# Fitting a Minibinder to the Gamma Subunit of Citrate Lyase

A surface that mixes nonpolar and charged side chains poses a chemical problem: a binder must shield the nonpolar groups from water without leaving the neighboring charges buried and unpaired. The gamma subunit of citrate lyase from Zymobacter palmae presents such a surface, mostly along one helix, and its partner here is a 64-residue helical minibinder. All structures and binding effects described below are computed, and none is measured.

Target sequence: MRPLMTQQTSAHAGSLESCDILVTLERCPVGQGRTLQLNIAMPELYGEHIHALIEHHLDQLGLHDVRVTAEDKGALDATILARLDTAFMRLTASAA

Starting binder sequence: MSKFKKKKKLFKKFLKKMKKEAKKKGMSDKDYEKIAEDYSEVFEELGGEGLEKILKMFKRVLGV

This is the structural model for those sequences.
Amino acid sequence: MRPLMTQQTSAHAGSLESCDILVTLERCPVGQGRTLQLNIAMPELYGEHIHALIEHHLDQLGLHDVRVTAEDKGALDATILARLDTAFMRLTASAA
Amino acid sequence: MSKFKKKKKLFKKFLKKMKKEAKKKGMSDKDYEKIAEDYSEVFEELGGEGLEKILKMFKRVLGV
């Protein structure tokens, strides 16, 4: 059995619908650090804000060695954070 | 069955309380329901496991 780690190596939350954001979290080897690949709907207007929002929330979750992919279709801040929480909980869920 | 149903009742009571708090902070019902749906889905997926963690995370996102 593995083996193994029973936790997921990746997880996602959200959708590509209007006013939503599709977030994917992928585990990376310890020490690799954080990688953010964000496709933001209005990057000149909201890019720095959304980048900072995600970075701060990941810090609160304790996620350091992760790759975050986000496809934003105009999501509210609270929606972004909720999708991050959901993906995080799916990523860290214990296998029975 | 009874443990999950009890946790679901507590979760539903919590959702009603959080809706009132979110409304006080100026969040529309539509915006609240969209956010609450995420935590409801995870609660169901995990079979009620980690209820306290889910509630803490939800409160933090709402700022309450």

In the starting model, the binder's second helix lies along the target helix. At one end, binder D31 and K34 meet the target loop residues L76 and C19. Binder I35, Y39 and V42 cover target A78, A82, D85, T86 and M89, while binder D38 pairs with target R83, and binder E41 and E45 with target R90. From the binder's third helix, M57 and V61 reach an adjoining strip that includes target L81 and F88.

Each round makes substitutions in the best design so far, and they are carried forward only if the variant scores above it.

## The nonpolar core

Round 1 introduces K34D + M57Q, and the variant scores below the starting design. Binder K34 originally donates a hydrogen bond to the backbone of target C19, and binder M57 rests against target D85, F88 and M89. Aspartate cannot act as that donor, and glutamine is more polar than methionine. Either change could be responsible, but the variant has no reliable modelled position in which to check.

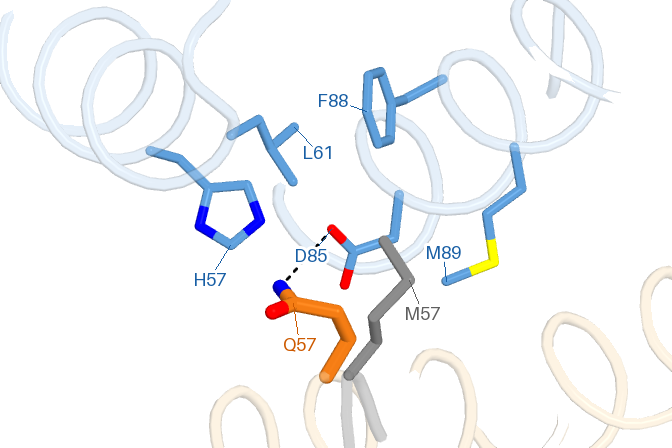
Binder substitution M57Q, with the old side chain in gray, the new one in orange, and target H57, L61, D85, F88 and M89 in blue. Here and below, any dashes link polar atoms that lie close in one sampled model; the discussion ignores those that don't recur across predictions.

In round 2, I35V + V61A scores above the starting design and becomes the best design so far. Both side chains shrink. Binder V35 keeps target A78 but gives up A82, and binder A61 keeps target L81 but gives up A78. Meanwhile, binder K34 gains contact with target T79. Smaller groups may let the helices settle together more comfortably, although the effects of the two substitutions cannot be separated.

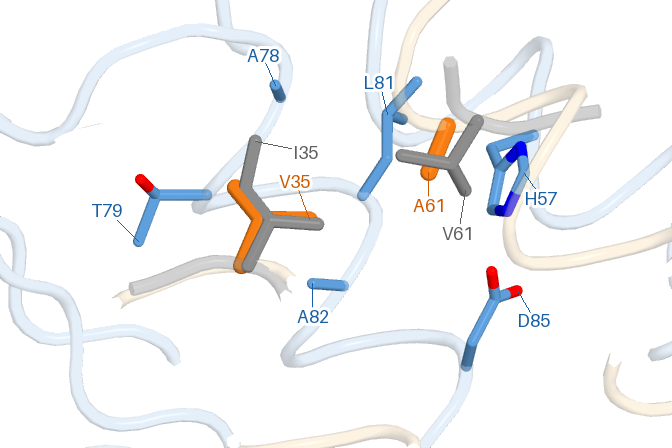
Binder substitutions I35V + V61A, with target residues including A78, T79, L81 and A82.

With M57W + A61I, round 3 scores below the best design so far. The tryptophan keeps the methionine's partners and also reaches target L61, while the isoleucine adds target A82. Binder Y39 trades target M89 for T86. Touching more of the target is therefore no guarantee of improvement, and the added bulk may disturb the neighboring fit.

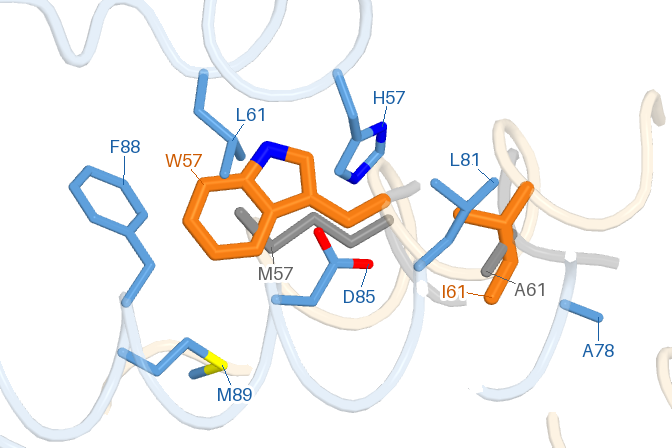
Binder substitutions M57W + A61I, with target residues including L61, L81, F88 and M89.

Round 4 tries V42I + G50N and scores about level with the best design so far, so neither substitution is kept. Binder I42 stays on target M89 and exchanges target T86 for R90. Binder N50 and K53 also reach M89, and binder D38 gains a hydrogen bond to the backbone of target R83. Binder Y39 loses M89, however, and the gains and losses may cancel.

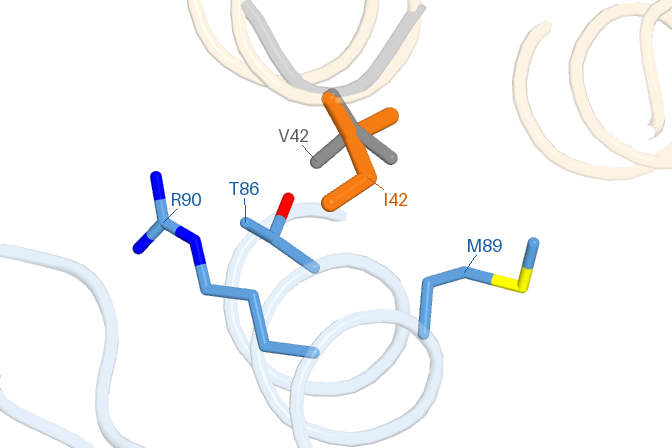
Binder substitution V42I beside target T86, M89 and R90.

The pair in round 5, E45A + M57L, scores far below the best design so far. Alanine removes the salt bridge from binder E45 to target R90. Leucine, branched and shorter than methionine, still meets target D85 and M89 but misses the ring of F88. Both an ionic and a nonpolar contact disappear, and either loss could matter.

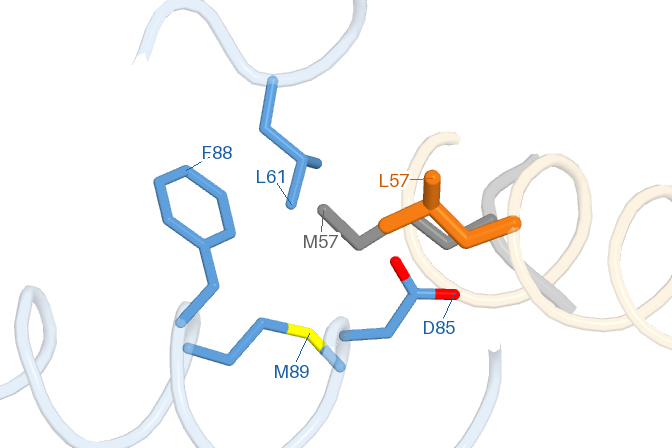
Binder substitution M57L beside target L61, D85, F88 and M89.

Round 6 combines K5E + V42I, which scores below the best design so far. Binder position 5 has no lasting target contact with either charge, and binder I42 touches target T86 and M89 just as valine does. Binder Y39 again loses target M89, as in round 4, but the contacts do not clearly explain the decline.

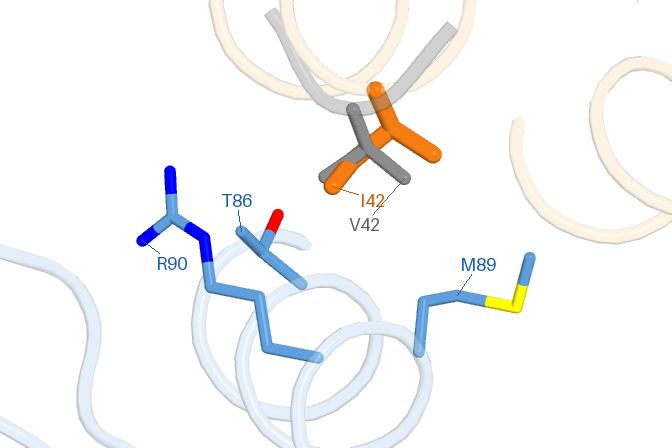
Binder substitution V42I, shown with target T86, M89 and R90.

## The polar contacts of the second helix

In round 7, Y39W + E49R scores far below the best design so far. The hydroxyl of binder Y39 normally forms a hydrogen bond to target D85. Tryptophan still covers target A82 and D85 but makes no such bond. The binder also shifts, breaking the hydrogen bonds from its K34 to target C19 and its D38 to target T86. Binder position 49 stays off the target, so the larger ring is the likelier, though unproven, cause.

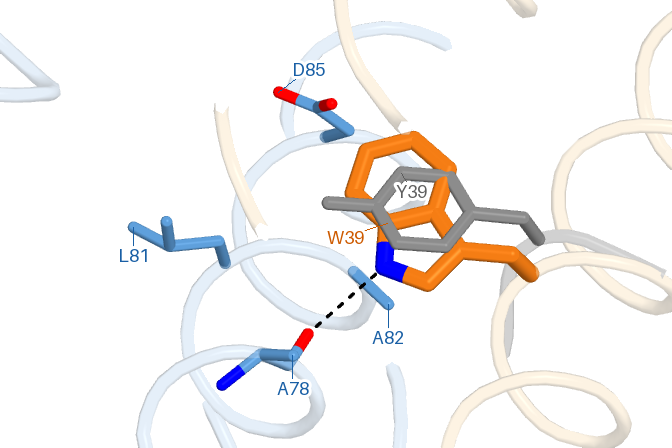
Binder substitution Y39W near target A78, L81, A82 and D85, with the old binder laid onto the new pose.

Round 8 makes D31R + K34Y, and the result scores far below the best design so far. Before the change, binder D31 leans on target L76, and binder K34 spans target T79 and the C19 backbone. Afterward, the binder cannot be placed with confidence. A reversed charge and a rigid ring in place of a flexible amine may both suit this end of the site poorly.

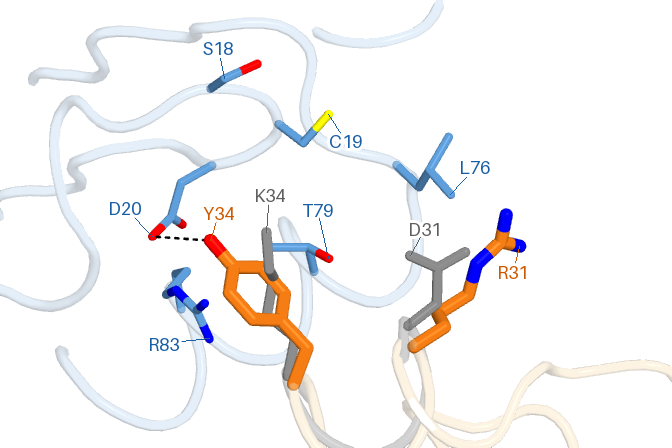
Binder substitutions D31R + K34Y, with target residues including C19, L76, T79 and R83.

E41W + E45R, in round 9, also scores far below the best design so far. Both binder glutamates form salt bridges with target R90. Tryptophan removes one negative charge, and arginine replaces the other with a positive one. Attraction plausibly turns into repulsion, although no dependable model of the complex is available to show it.

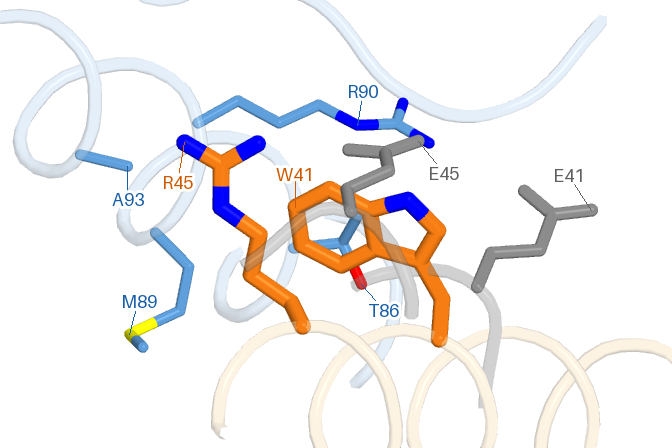
Binder substitutions E41W + E45R beside target T86, M89, R90 and A93.

Round 10 brings K34E + E49D and scores far below the best design so far. Binder E34 only grazes target C19, T79 and R83, without the lysine's backbone hydrogen bond, and binder D38 loses its bond to target T86. Binder position 49 remains out of contact. Together with rounds 1 and 8, this suggests that binder position 34 needs a long, flexible hydrogen bond donor.

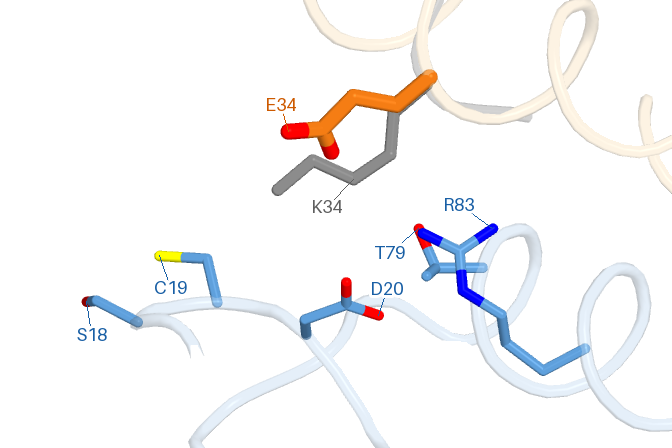
Binder substitution K34E beside target S18, C19, D20, T79 and R83.

## The center of the target helix and its flank

For round 11 the substitutions are Y39D + M57Q, which score far below the best design so far. Binder Y39 and M57 both cover target D85 and M89. Aspartate would put a negative charge near D85 where a hydrogen bond donor belongs, and glutamine would make the cover more polar. This reading rests on the earlier contacts, since the variant's placement is uncertain.

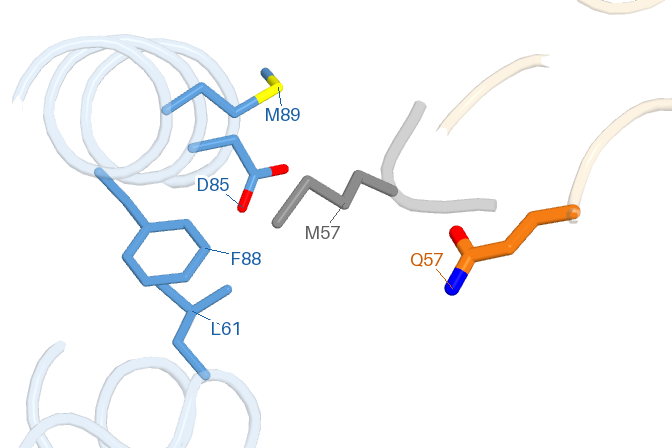
Binder substitution M57Q near target L61, D85, F88 and M89, with the variant laid onto the earlier design's pose.

Round 12, V35S + R60V, scores far below the best design so far. Binder V35 ordinarily sits against target A78, and binder R60 stretches to target H57 and Q60. The variant finds no convincing arrangement on the target. Serine may be too polar to partner the alanine's methyl group, and valine may be too short to replace the arginine.

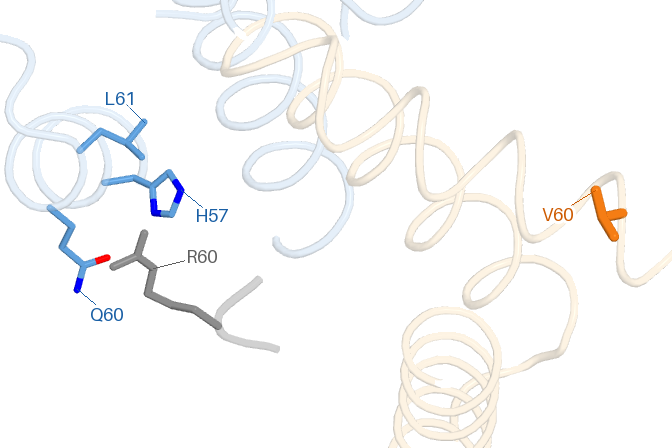
Binder substitution R60V near target H57, Q60 and L61, with the variant laid onto the earlier design's pose.

When round 13 introduces M57R + A61D, the design scores far below the best so far. Charges now replace the binder side chains that touch target L81, F88 and M89. Removing water from a charged group is costly unless a polar partner compensates, which may explain why no trustworthy complex emerges.

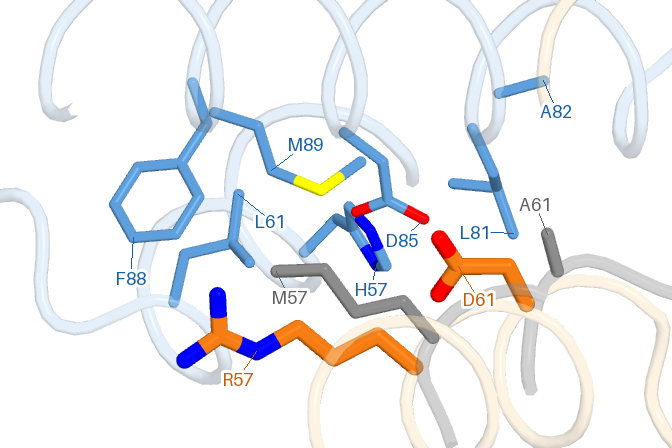
Binder substitutions M57R + A61D near target L81, D85, F88 and M89, with the variant laid onto the earlier design's pose.

Round 14 tests V42M + E52D, which scores above the best design so far, and both substitutions are carried forward. Binder M42 lies against target D85 and M89, where valine meets T86 and M89. Binder D38 shifts its packing from target T86 to A82, while binder K34 loses target T79 and binder Y39 loses target M89.

An unbranched, flexible methionine may follow this surface better than valine or isoleucine, which branch close to the backbone. Binder D52 makes no steady contact, but an indirect contribution from it cannot be excluded.

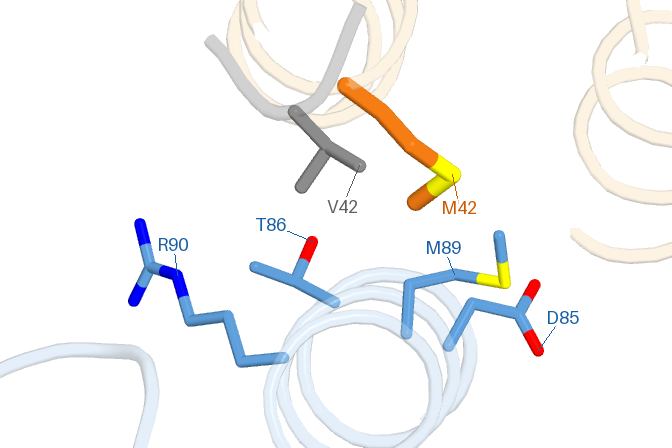
Binder substitution V42M beside target D85, T86, M89 and R90.

## The edges of the interface

In round 15, K7N + G50Q scores far below the new best design so far. Neither binder position holds a target contact before or after, yet the binder adopts a different pose. Direct contacts do not explain this, though an effect on the binder's own first helix or loop is possible.

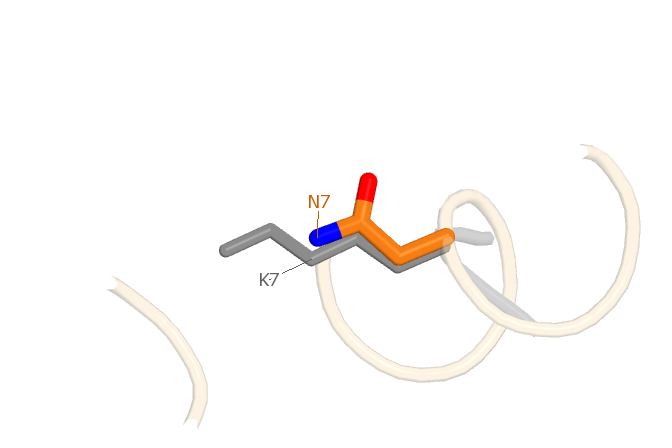
Binder substitution K7N, with the old binder laid onto the new pose and no target residue close enough to draw.

The round 16 variant, V35L + R60Q, scores far below the best design so far. Leucine adds bulk where binder V35 meets target A78, and glutamine shortens and neutralizes binder R60, which forms a hydrogen bond to target Q60. The resulting complex is too uncertain to interpret. As in round 12, both positions change together, so their importance cannot be told apart.

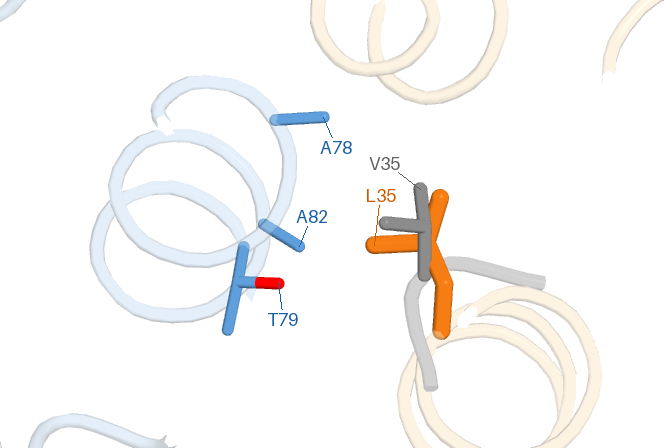
Binder substitution V35L beside target A78, T79 and A82.

Round 17 pairs L46N + G50Q and scores above the best design so far, which it replaces. Both new amides brush target M89 from positions that previously have no stable contact. Binder M57 makes firmer contact with target F88, while binder K34 loses a hydrogen bond to the backbone of target S18.

Polar groups may suit this partly exposed edge, but such light contacts explain little. G50Q also appears in round 15 with the opposite outcome, which shows the risk of judging a substitution from a single pairing.

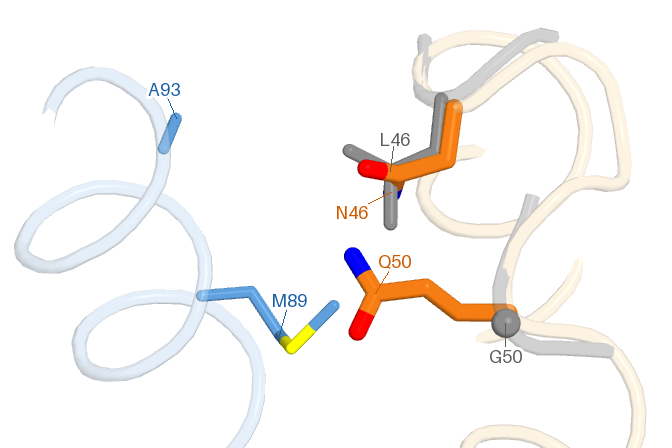
Binder substitutions L46N + G50Q beside target M89 and A93.

With E37K + K53L, round 18 scores about the same as the best design so far and is not carried forward. Binder L53 settles against target M89, which the lysine only skims, and binder position 37 stays clear of the target. Binder D38 gains contacts with target R83, and binder E45 gains a salt bridge to target R90. These additions bring no evident predicted benefit.

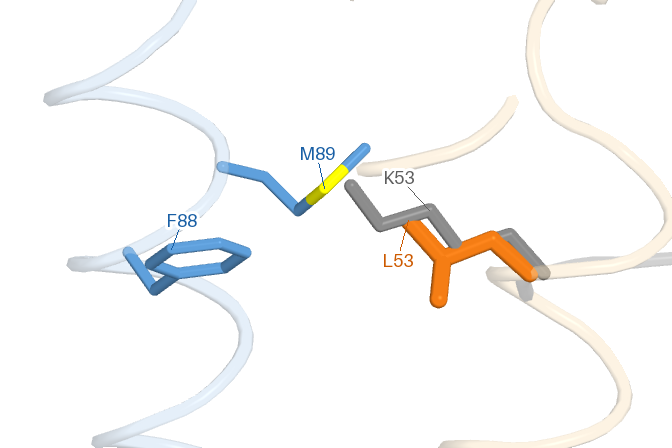
Binder substitution K53L beside target F88 and M89.

## The whole interface

The best design overall comes from round 17. It carries I35V + V42M + L46N + G50Q + E52D + V61A, scores far above the starting design, and has a confidently predicted interface.

Final binder sequence: MSKFKKKKKLFKKFLKKMKKEAKKKGMSDKDYEKVAEDYSEMFEENGGEQLDKILKMFKRALGV

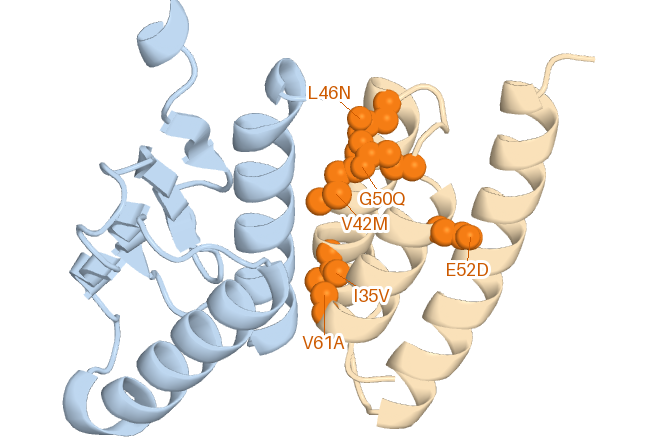
The final complex, with the target in pale blue, the binder in pale orange and the side chains that differ from the start as orange spheres.

The predictions favor a closely fitted nonpolar core with matched polar partners around it. In the core, methionines at binder positions 42 and 57 together cover target D85, T86, F88 and M89. Binder Y39 supplies a ring against target A82 and a hydroxyl for target D85. Small nonpolar residues, valine at binder position 35 and alanine at 61, suit the region near target A78 and L81.

Around the core, the favored design keeps binder D31 against target L76, binder K34 bonded to the backbone of target C19, and binder D38 paired with target R83 and T86. It keeps acids facing target R90, with binder E41 a more consistent partner than E45. It also retains binder R60 and accepts amides at binder positions 46 and 50.

Because the substitutions come in pairs, these preferences remain inferences. With that limit, the predictions favor avoiding charged or polar replacements in the nonpolar core, extra bulk at binder positions 35, 39, 57 and 61, positive charge opposite target R90, and the loss of the hydrogen bond donors at binder K34 and Y39.